# Substitutions in a minibinder against a Sel1 repeat protein

Target, a Sel1 repeat family protein from Hyphomonadaceae: MPFADYSVDLATMLHSESAPEELYQAGLVYATGLNVEIDLIAAHKWFNLAALRGSEEAKAQRAEMAEMMSTDEVKQALQAAREWLKLMN

Starting minibinder, 86 residues: HPSAEELQEILDPLQEERKDLQERLVKVYLKILRKEKRRAAGEGGPNAAEEIAELKEEERELLRELGPVMARVNIVQAAQAALAAQ

The two are predicted to dock like this:
Amino acid sequence: MPFADYSVDLATMLHSESAPEELYQAGLVYATGLNVEIDLIAAHKWFNLAALRGSEEAKAQRAEMAEMMSTDEVKQALQAAREWLKLMN
Amino acid sequence: HPSAEELQEILDPLQEERKDLQERLVKVYLKILRKEKRRAAGEGGPNAAEEIAELKEEERELLRELGPVMARVNIVQAAQAALAAQ
């Protein structure tokens, strides 16, 4: 395949000690669709995780994502963030 | 042979430019989504198609600017990795 699915590689490279900036960059990747399909649920998840680690910029981006998402999609993103934290611990 | 510090001094502004371009791309993409959603609901103005096309051109321009920046980031990061392997 000419493009590796770097969303999968990115997720496996991120861990519980990843800097907030790395989590924020993951959010930007999914929000811009660079070599992946745009995925606002994934973007919200990564911005949320970055915000929990202290990224103020991520709080604003999380809000922007949520504005374009249904209530169910936001719940899905929150569940995905909790699942990720569980697996990394 | 640049040092690790010299490579980081080159990388930091490139990463800031990458981040700025990506943040601008998010804003443009969300504007397109909002206009497309409004148009699909029958709430677009008479110029909605032209406005969306203009935003899509802005998106393409930002992607064209982002490509070379990402390439430069990748080159510097590869140099950092090569230095760290010594």

The target's site combines helical residues (Y24, Q25, L28, V29, A31, T32, L40, E57, Q61, E64, M65, E67, M68) with loop residues G33, L34 and I38. All structures and outcomes here are computed, not measured. Each design is compared with its parent, the best design so far. Substitutions are always in the binder.

## E23→L + R34→K

Problem: Hypothetically, would E23→L + R34→K, both in helix 1, make binding worse or better?

Solution: Far worse, by prediction. Binder E23 hydrogen-bonds to and rests against target Y24, while binder R34 forms salt bridges with target E64 and E67. Leucine cannot hydrogen-bond through its side chain, and lysine offers fewer donors than arginine. The variant cannot be placed reliably, and either change could be responsible.

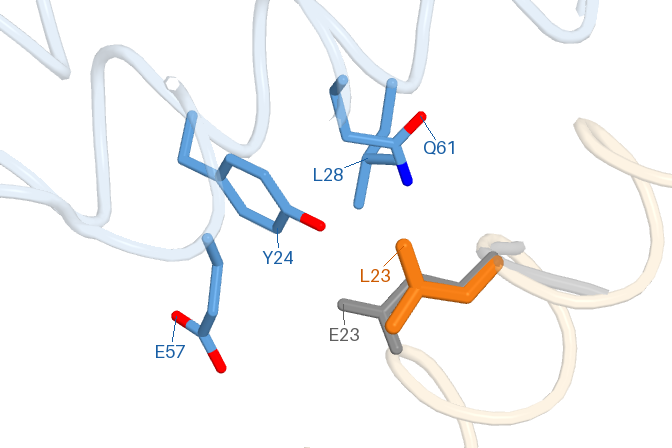
E23→L overlaid on the parent's pose, with the old side chain gray, the new orange, and target Y24, L28, E57 and Q61 blue. Here and below, any dashes link polar atoms that lie close in one sampled model; some don't hold up in repeat predictions, and the text doesn't count them.

## L25→V

Problem: Is the L25→V variant, altered in helix 1, predicted to bind more strongly?

Solution: No, more weakly in the model. Binder L25 only grazes target T32, which hardly explains why the valine variant's placement is uncertain.

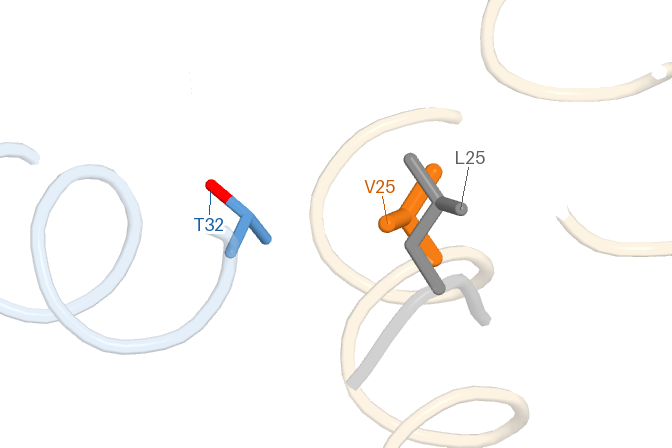
L25→V beside target T32.

## L33→V

Problem: Does L33→V, in helix 1, raise, lower or preserve binding?

Solution: It greatly lowers predicted binding. Binder L33 lies against target M68. Shorter valine may fail to reach it, and no dependable complex emerges.

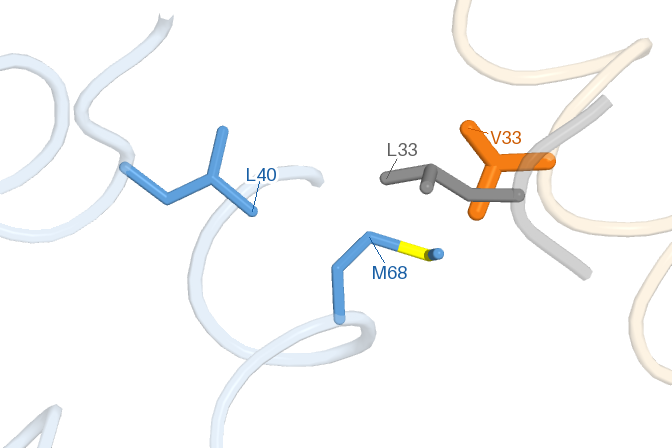
L33→V with target L40 and M68.

## E23→D

Problem: Would E23→D make this binder worse or better?

Solution: Far worse, as modelled, with no clear binding arrangement. Aspartate keeps the charge but is one carbon shorter, suggesting that reaching target Y24 matters.

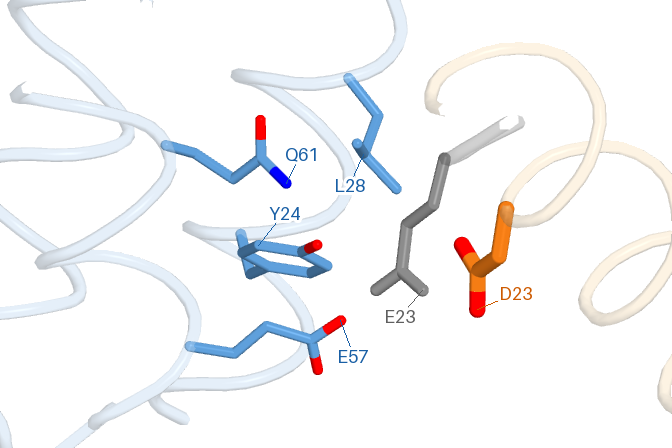
E23→D with target Y24, L28, E57 and Q61.

## L66→M

Problem: Is L66→M, in helix 2, expected to strengthen binding?

Solution: No, it is expected to weaken it. Binder L66 meets target loop residue L34. Methionine is also hydrophobic but more flexible, so it may fit less snugly, though its contacts remain unresolved.

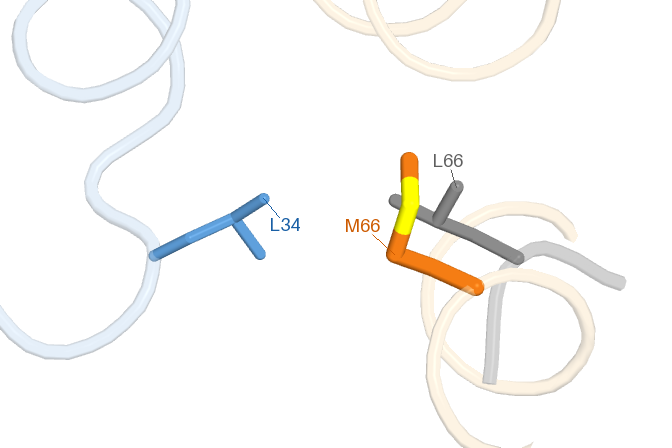
L66→M beside target L34.

## E23→N

Problem: Does E23→N raise, lower or preserve binding?

Solution: It sharply lowers computed binding, leaving the docking uncertain. Asparagine removes a negative charge near target E57, seemingly helpful, but like aspartate it may be too short to engage target Y24 as fully as glutamate.

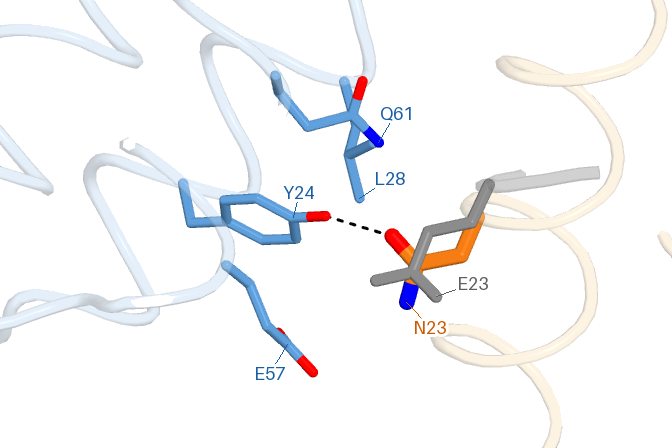
E23→N with target Y24, L28, E57 and Q61.

## R34→P

Problem: Hypothetically, would R34→P make binding worse or better?

Solution: Far worse, by prediction, with no settled placement. Proline cannot replace arginine's salt bridges to target E64 and E67, probably loses its packing against target M68, and may distort helix 1.

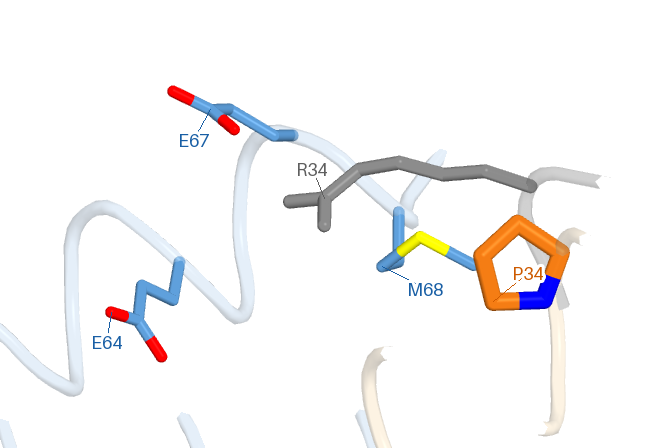
R34→P with target E64, E67 and M68.

## E59→R + R64→G

Problem: Is E59→R + R64→G, in helix 2, predicted to strengthen binding?

Solution: Yes, modelled binding is stronger, and this design becomes the parent. Neither original residue steadily touches the target. The longer R59 brushes target T32 and I38, G64 makes no lasting contact, and binder E23 gains packing against target L28. Neither substitution can be credited alone.

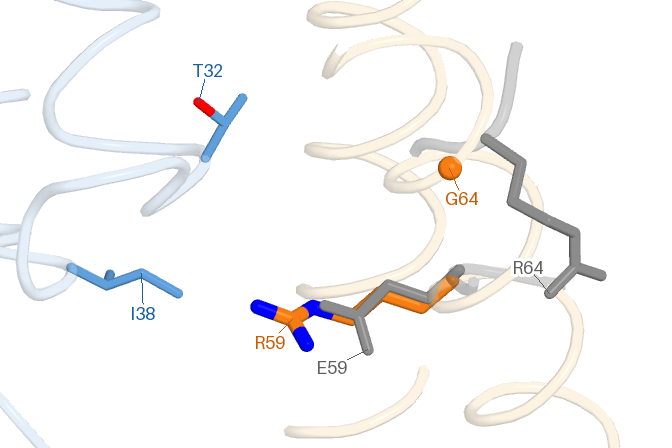
E59→R + R64→G with target T32 and I38.

## R18→L

Problem: Does R18→L, in helix 1, raise, lower or preserve binding?

Solution: It lowers predicted binding. Binder R18 hydrogen-bonds to target Q25, whereas nonpolar leucine finds no steady partner, a plausible cause. Elsewhere, binder Q22 loses target T32, while binder M70 gains packing against target Y6.

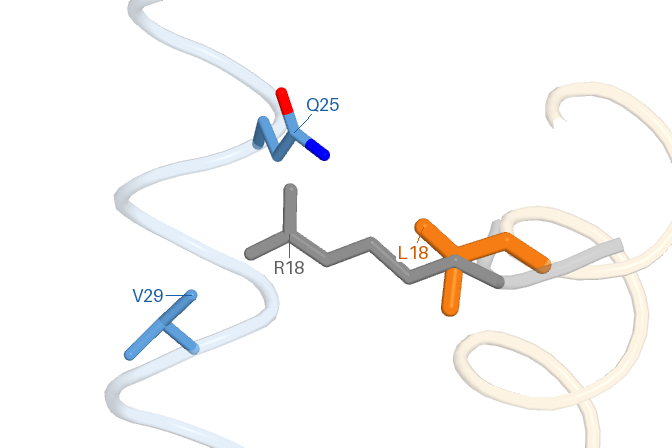
R18→L with target Q25 and V29.

## Q22→E

Problem: Would Q22→E, in helix 1, make binding worse or better?

Solution: Far worse in the model, which finds no convincing complex. Binder Q22 sits against target L28 and T32. Glutamate has a similar shape, but burying its charge there is probably costly.

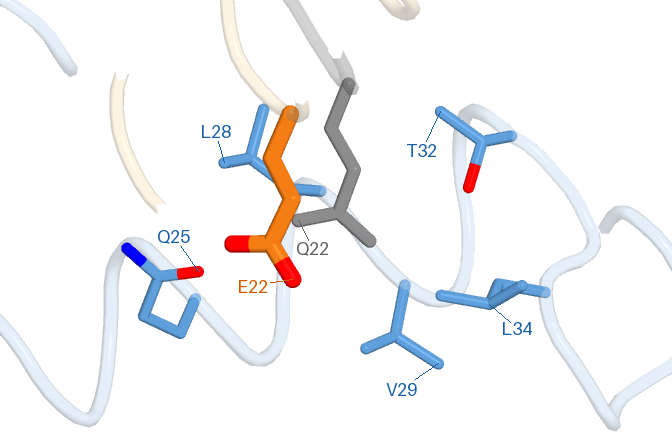
Q22→E with target Q25, L28, V29, T32 and L34.

## L33→V + R59→L

Problem: Is the L33→V + R59→L variant predicted to bind more strongly?

Solution: No, predicted binding is far weaker, and its geometry unclear. The changes endanger packing against target M68 and light contact with target T32 and I38, respectively. L33→V alone harms the starting design, so R59→L's share is unknown.

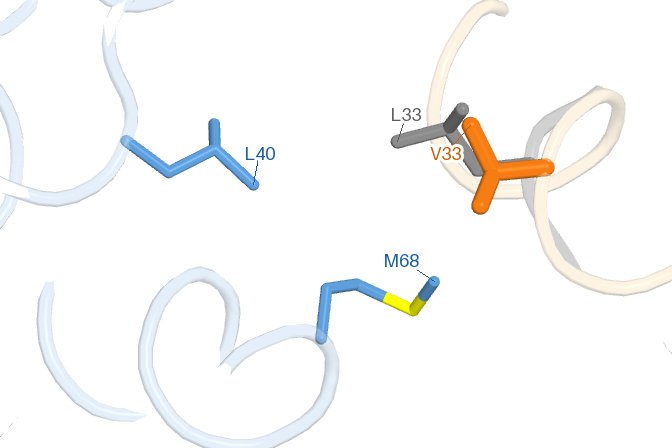
L33→V overlaid on the parent's pose, with target L40 and M68.

## Y29→W

Problem: Does Y29→W, in helix 1, raise, lower or preserve binding?

Solution: It greatly lowers computed binding. Binder Y29 rests on target I38. Tryptophan's larger ring system may not fit there, although no trustworthy structure confirms this.

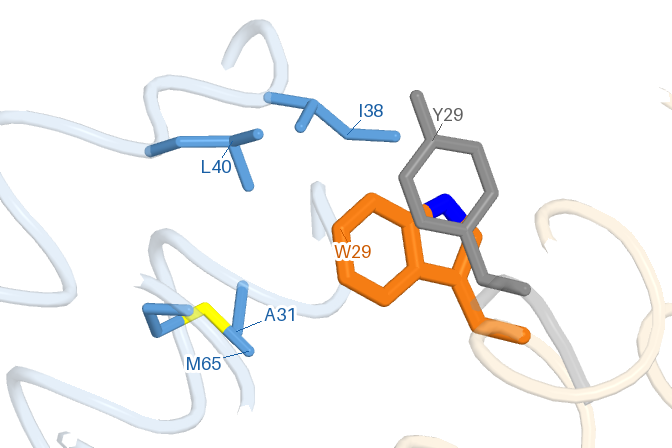
Y29→W with target A31, I38, L40 and M65.

## E23→D + R59→A

Problem: Hypothetically, would E23→D + R59→A make binding worse or better?

Solution: Far worse, by prediction, without a reliable docking. Both side chains shorten, jeopardizing E23's contacts with target Y24 and L28 and R59's reach toward target T32 and I38. E23→D might suffice, given its earlier result.

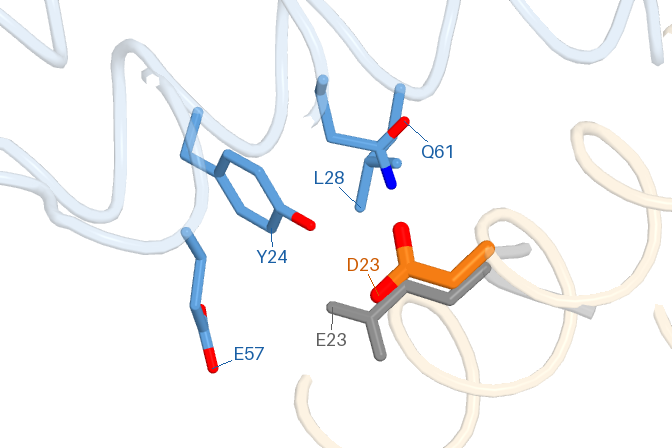
E23→D overlaid on the parent's pose, with target Y24, L28, E57 and Q61.

## M70→Q

Problem: Is M70→Q, in helix 2, expected to strengthen binding?

Solution: Yes, predicted binding is far stronger, making this the parent. Glutamine lies against target L34, as methionine does. Binder R59 gains a hydrogen bond to the target's T32 backbone, while binder K19 loses its salt bridge to target E21. A polar tip may suit this spot and help helix 2 settle, but the local contact does not explain the gain.

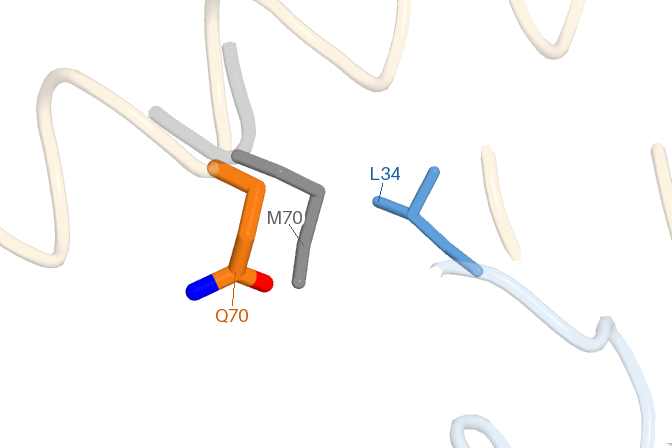
M70→Q beside target L34.

## E23→N + Y29→F

Problem: Does E23→N + Y29→F raise, lower or preserve binding?

Solution: It sharply lowers modelled binding. Binder N23 still hydrogen-bonds to target Y24 but no longer packs against it, and binder V26 loses target A31. Binder F29 keeps target I38 and adds L40, while binder R18, K19 and L63 gain interactions with target Q25, E21 and L34, respectively. Added contacts evidently need not improve a design. E23→N is suspect from its earlier result, but Y29→F is never tested alone.

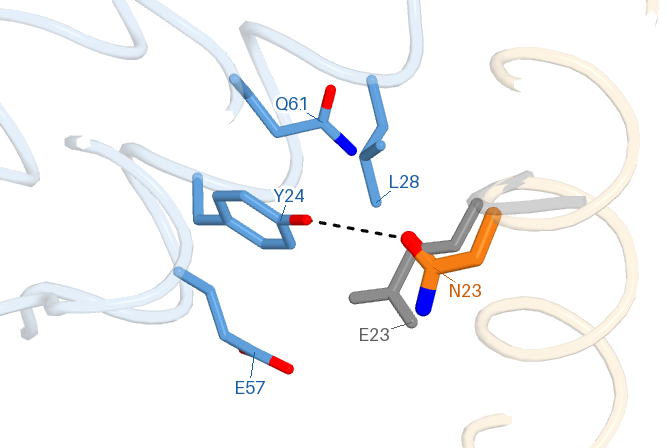
E23→N with target Y24, L28, E57 and Q61.

## R59→L

Problem: Would R59→L alone make binding worse or better?

Solution: Far worse, as computed, and the binder's position becomes uncertain. Leucine cannot donate arginine's hydrogen bond to the target's T32 backbone, suggesting that this bond anchors helix 2.

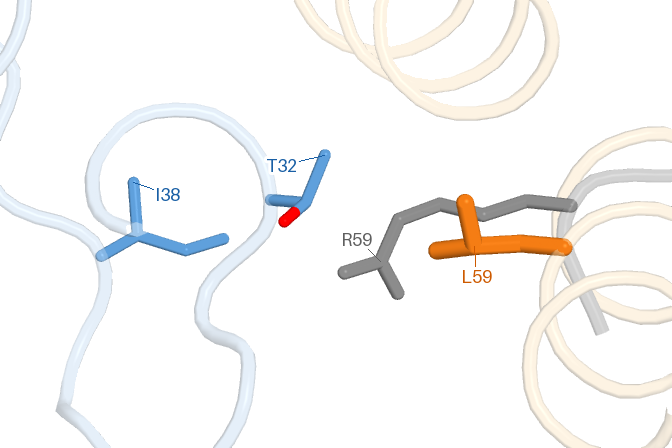
R59→L with target T32 and I38.

## R18→K

Problem: Is the R18→K variant predicted to bind more strongly?

Solution: No, far more weakly in the model. In this parent, R18 presses against target Q25; lysine merely skims it, although binder K19 regains its salt bridge to target E21. Alongside R18→L, this suggests that arginine's broad, flat tip matters beyond its charge. The size of the drop remains unexplained.

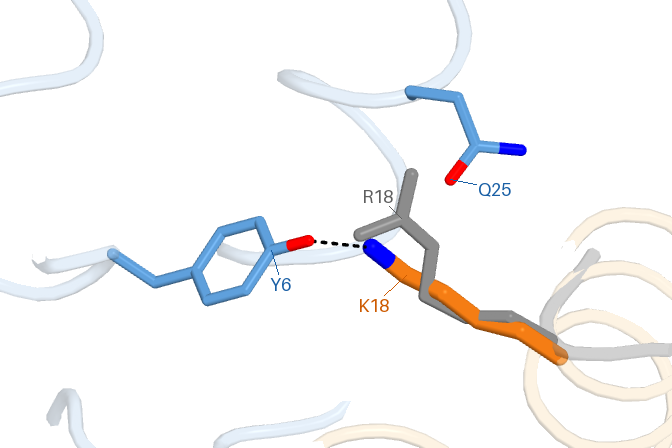
R18→K with target Y6 and Q25.

## L25→V

Problem: With R59, G64 and Q70 in the parent, does L25→V raise, lower or preserve binding?

Solution: It raises predicted binding, and this design becomes the parent. Both leucine and valine now sit against target T32. Binder L63 gains target L34, while binder Q22 loses target T32. The same substitution harms the starting design, so its benefit probably depends on how the altered helix 2 sits.

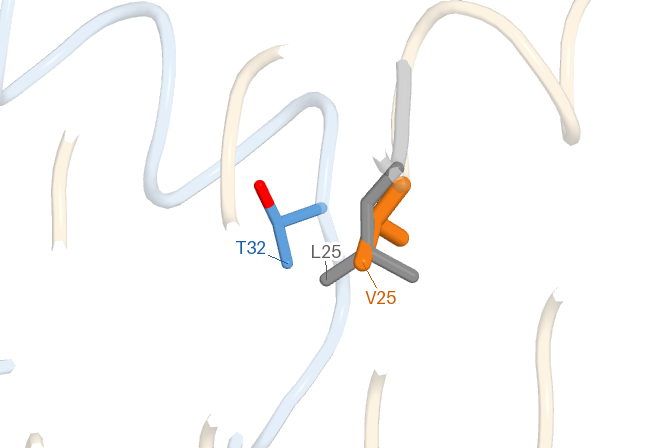
L25→V beside target T32.

## V25→I

Problem: Hypothetically, would V25→I make binding worse or better?

Solution: Neither: predicted binding is comparable, and the parent keeps valine. Both residues branch at the β-carbon and touch target T32, so the extra carbon apparently adds little.

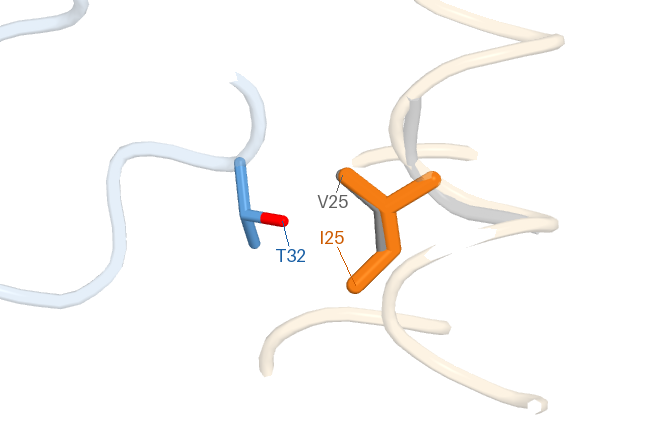
V25→I beside target T32.

## What this target wants from a binder

The best design carries L25→V + E59→R + R64→G + M70→Q. It has a confidently modelled interface and is predicted to bind far better than the start.

Its sequence: HPSAEELQEILDPLQEERKDLQERVVKVYLKILRKEKRRAAGEGGPNAAEEIAELKEERRELLGELGPVQARVNIVQAAQAALAAQ

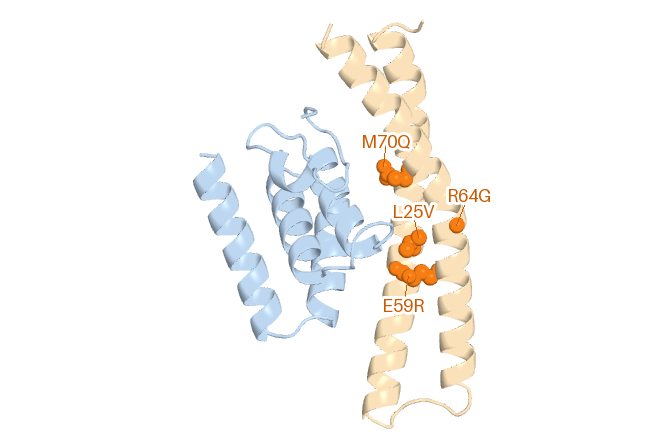
The final complex, with the target pale blue, the binder pale orange, and side chains differing from the start as orange spheres.

Along helix 1, the predictions favor arginine at 18 against target Q25, neutral glutamine at 22 against target Q25 and L28, and glutamate at 23, long enough to both hydrogen-bond to and pack against target Y24. Next come valine or isoleucine at 25 against target T32, given the altered helix 2, tyrosine at 29 against target I38, leucine at 33 against target M68, and arginine at 34 pairing with target E64 and E67. Binder K19, V26 and L30 also make contacts, but alternatives are untested.

On helix 2, they favor arginine at 59 bonding to the target's T32 backbone, with leucine at 66 and glutamine at 70 joining binder L63 around target L34.

They disfavor shorter side chains at binder positions 23 and 33, negative charge at 22, tryptophan at 29, proline at 34, and leucine at 18 or 59. Even conservative swaps such as R18→K and L66→M weaken predicted binding, so matching charge or hydrophobicity appears insufficient without matching reach and shape.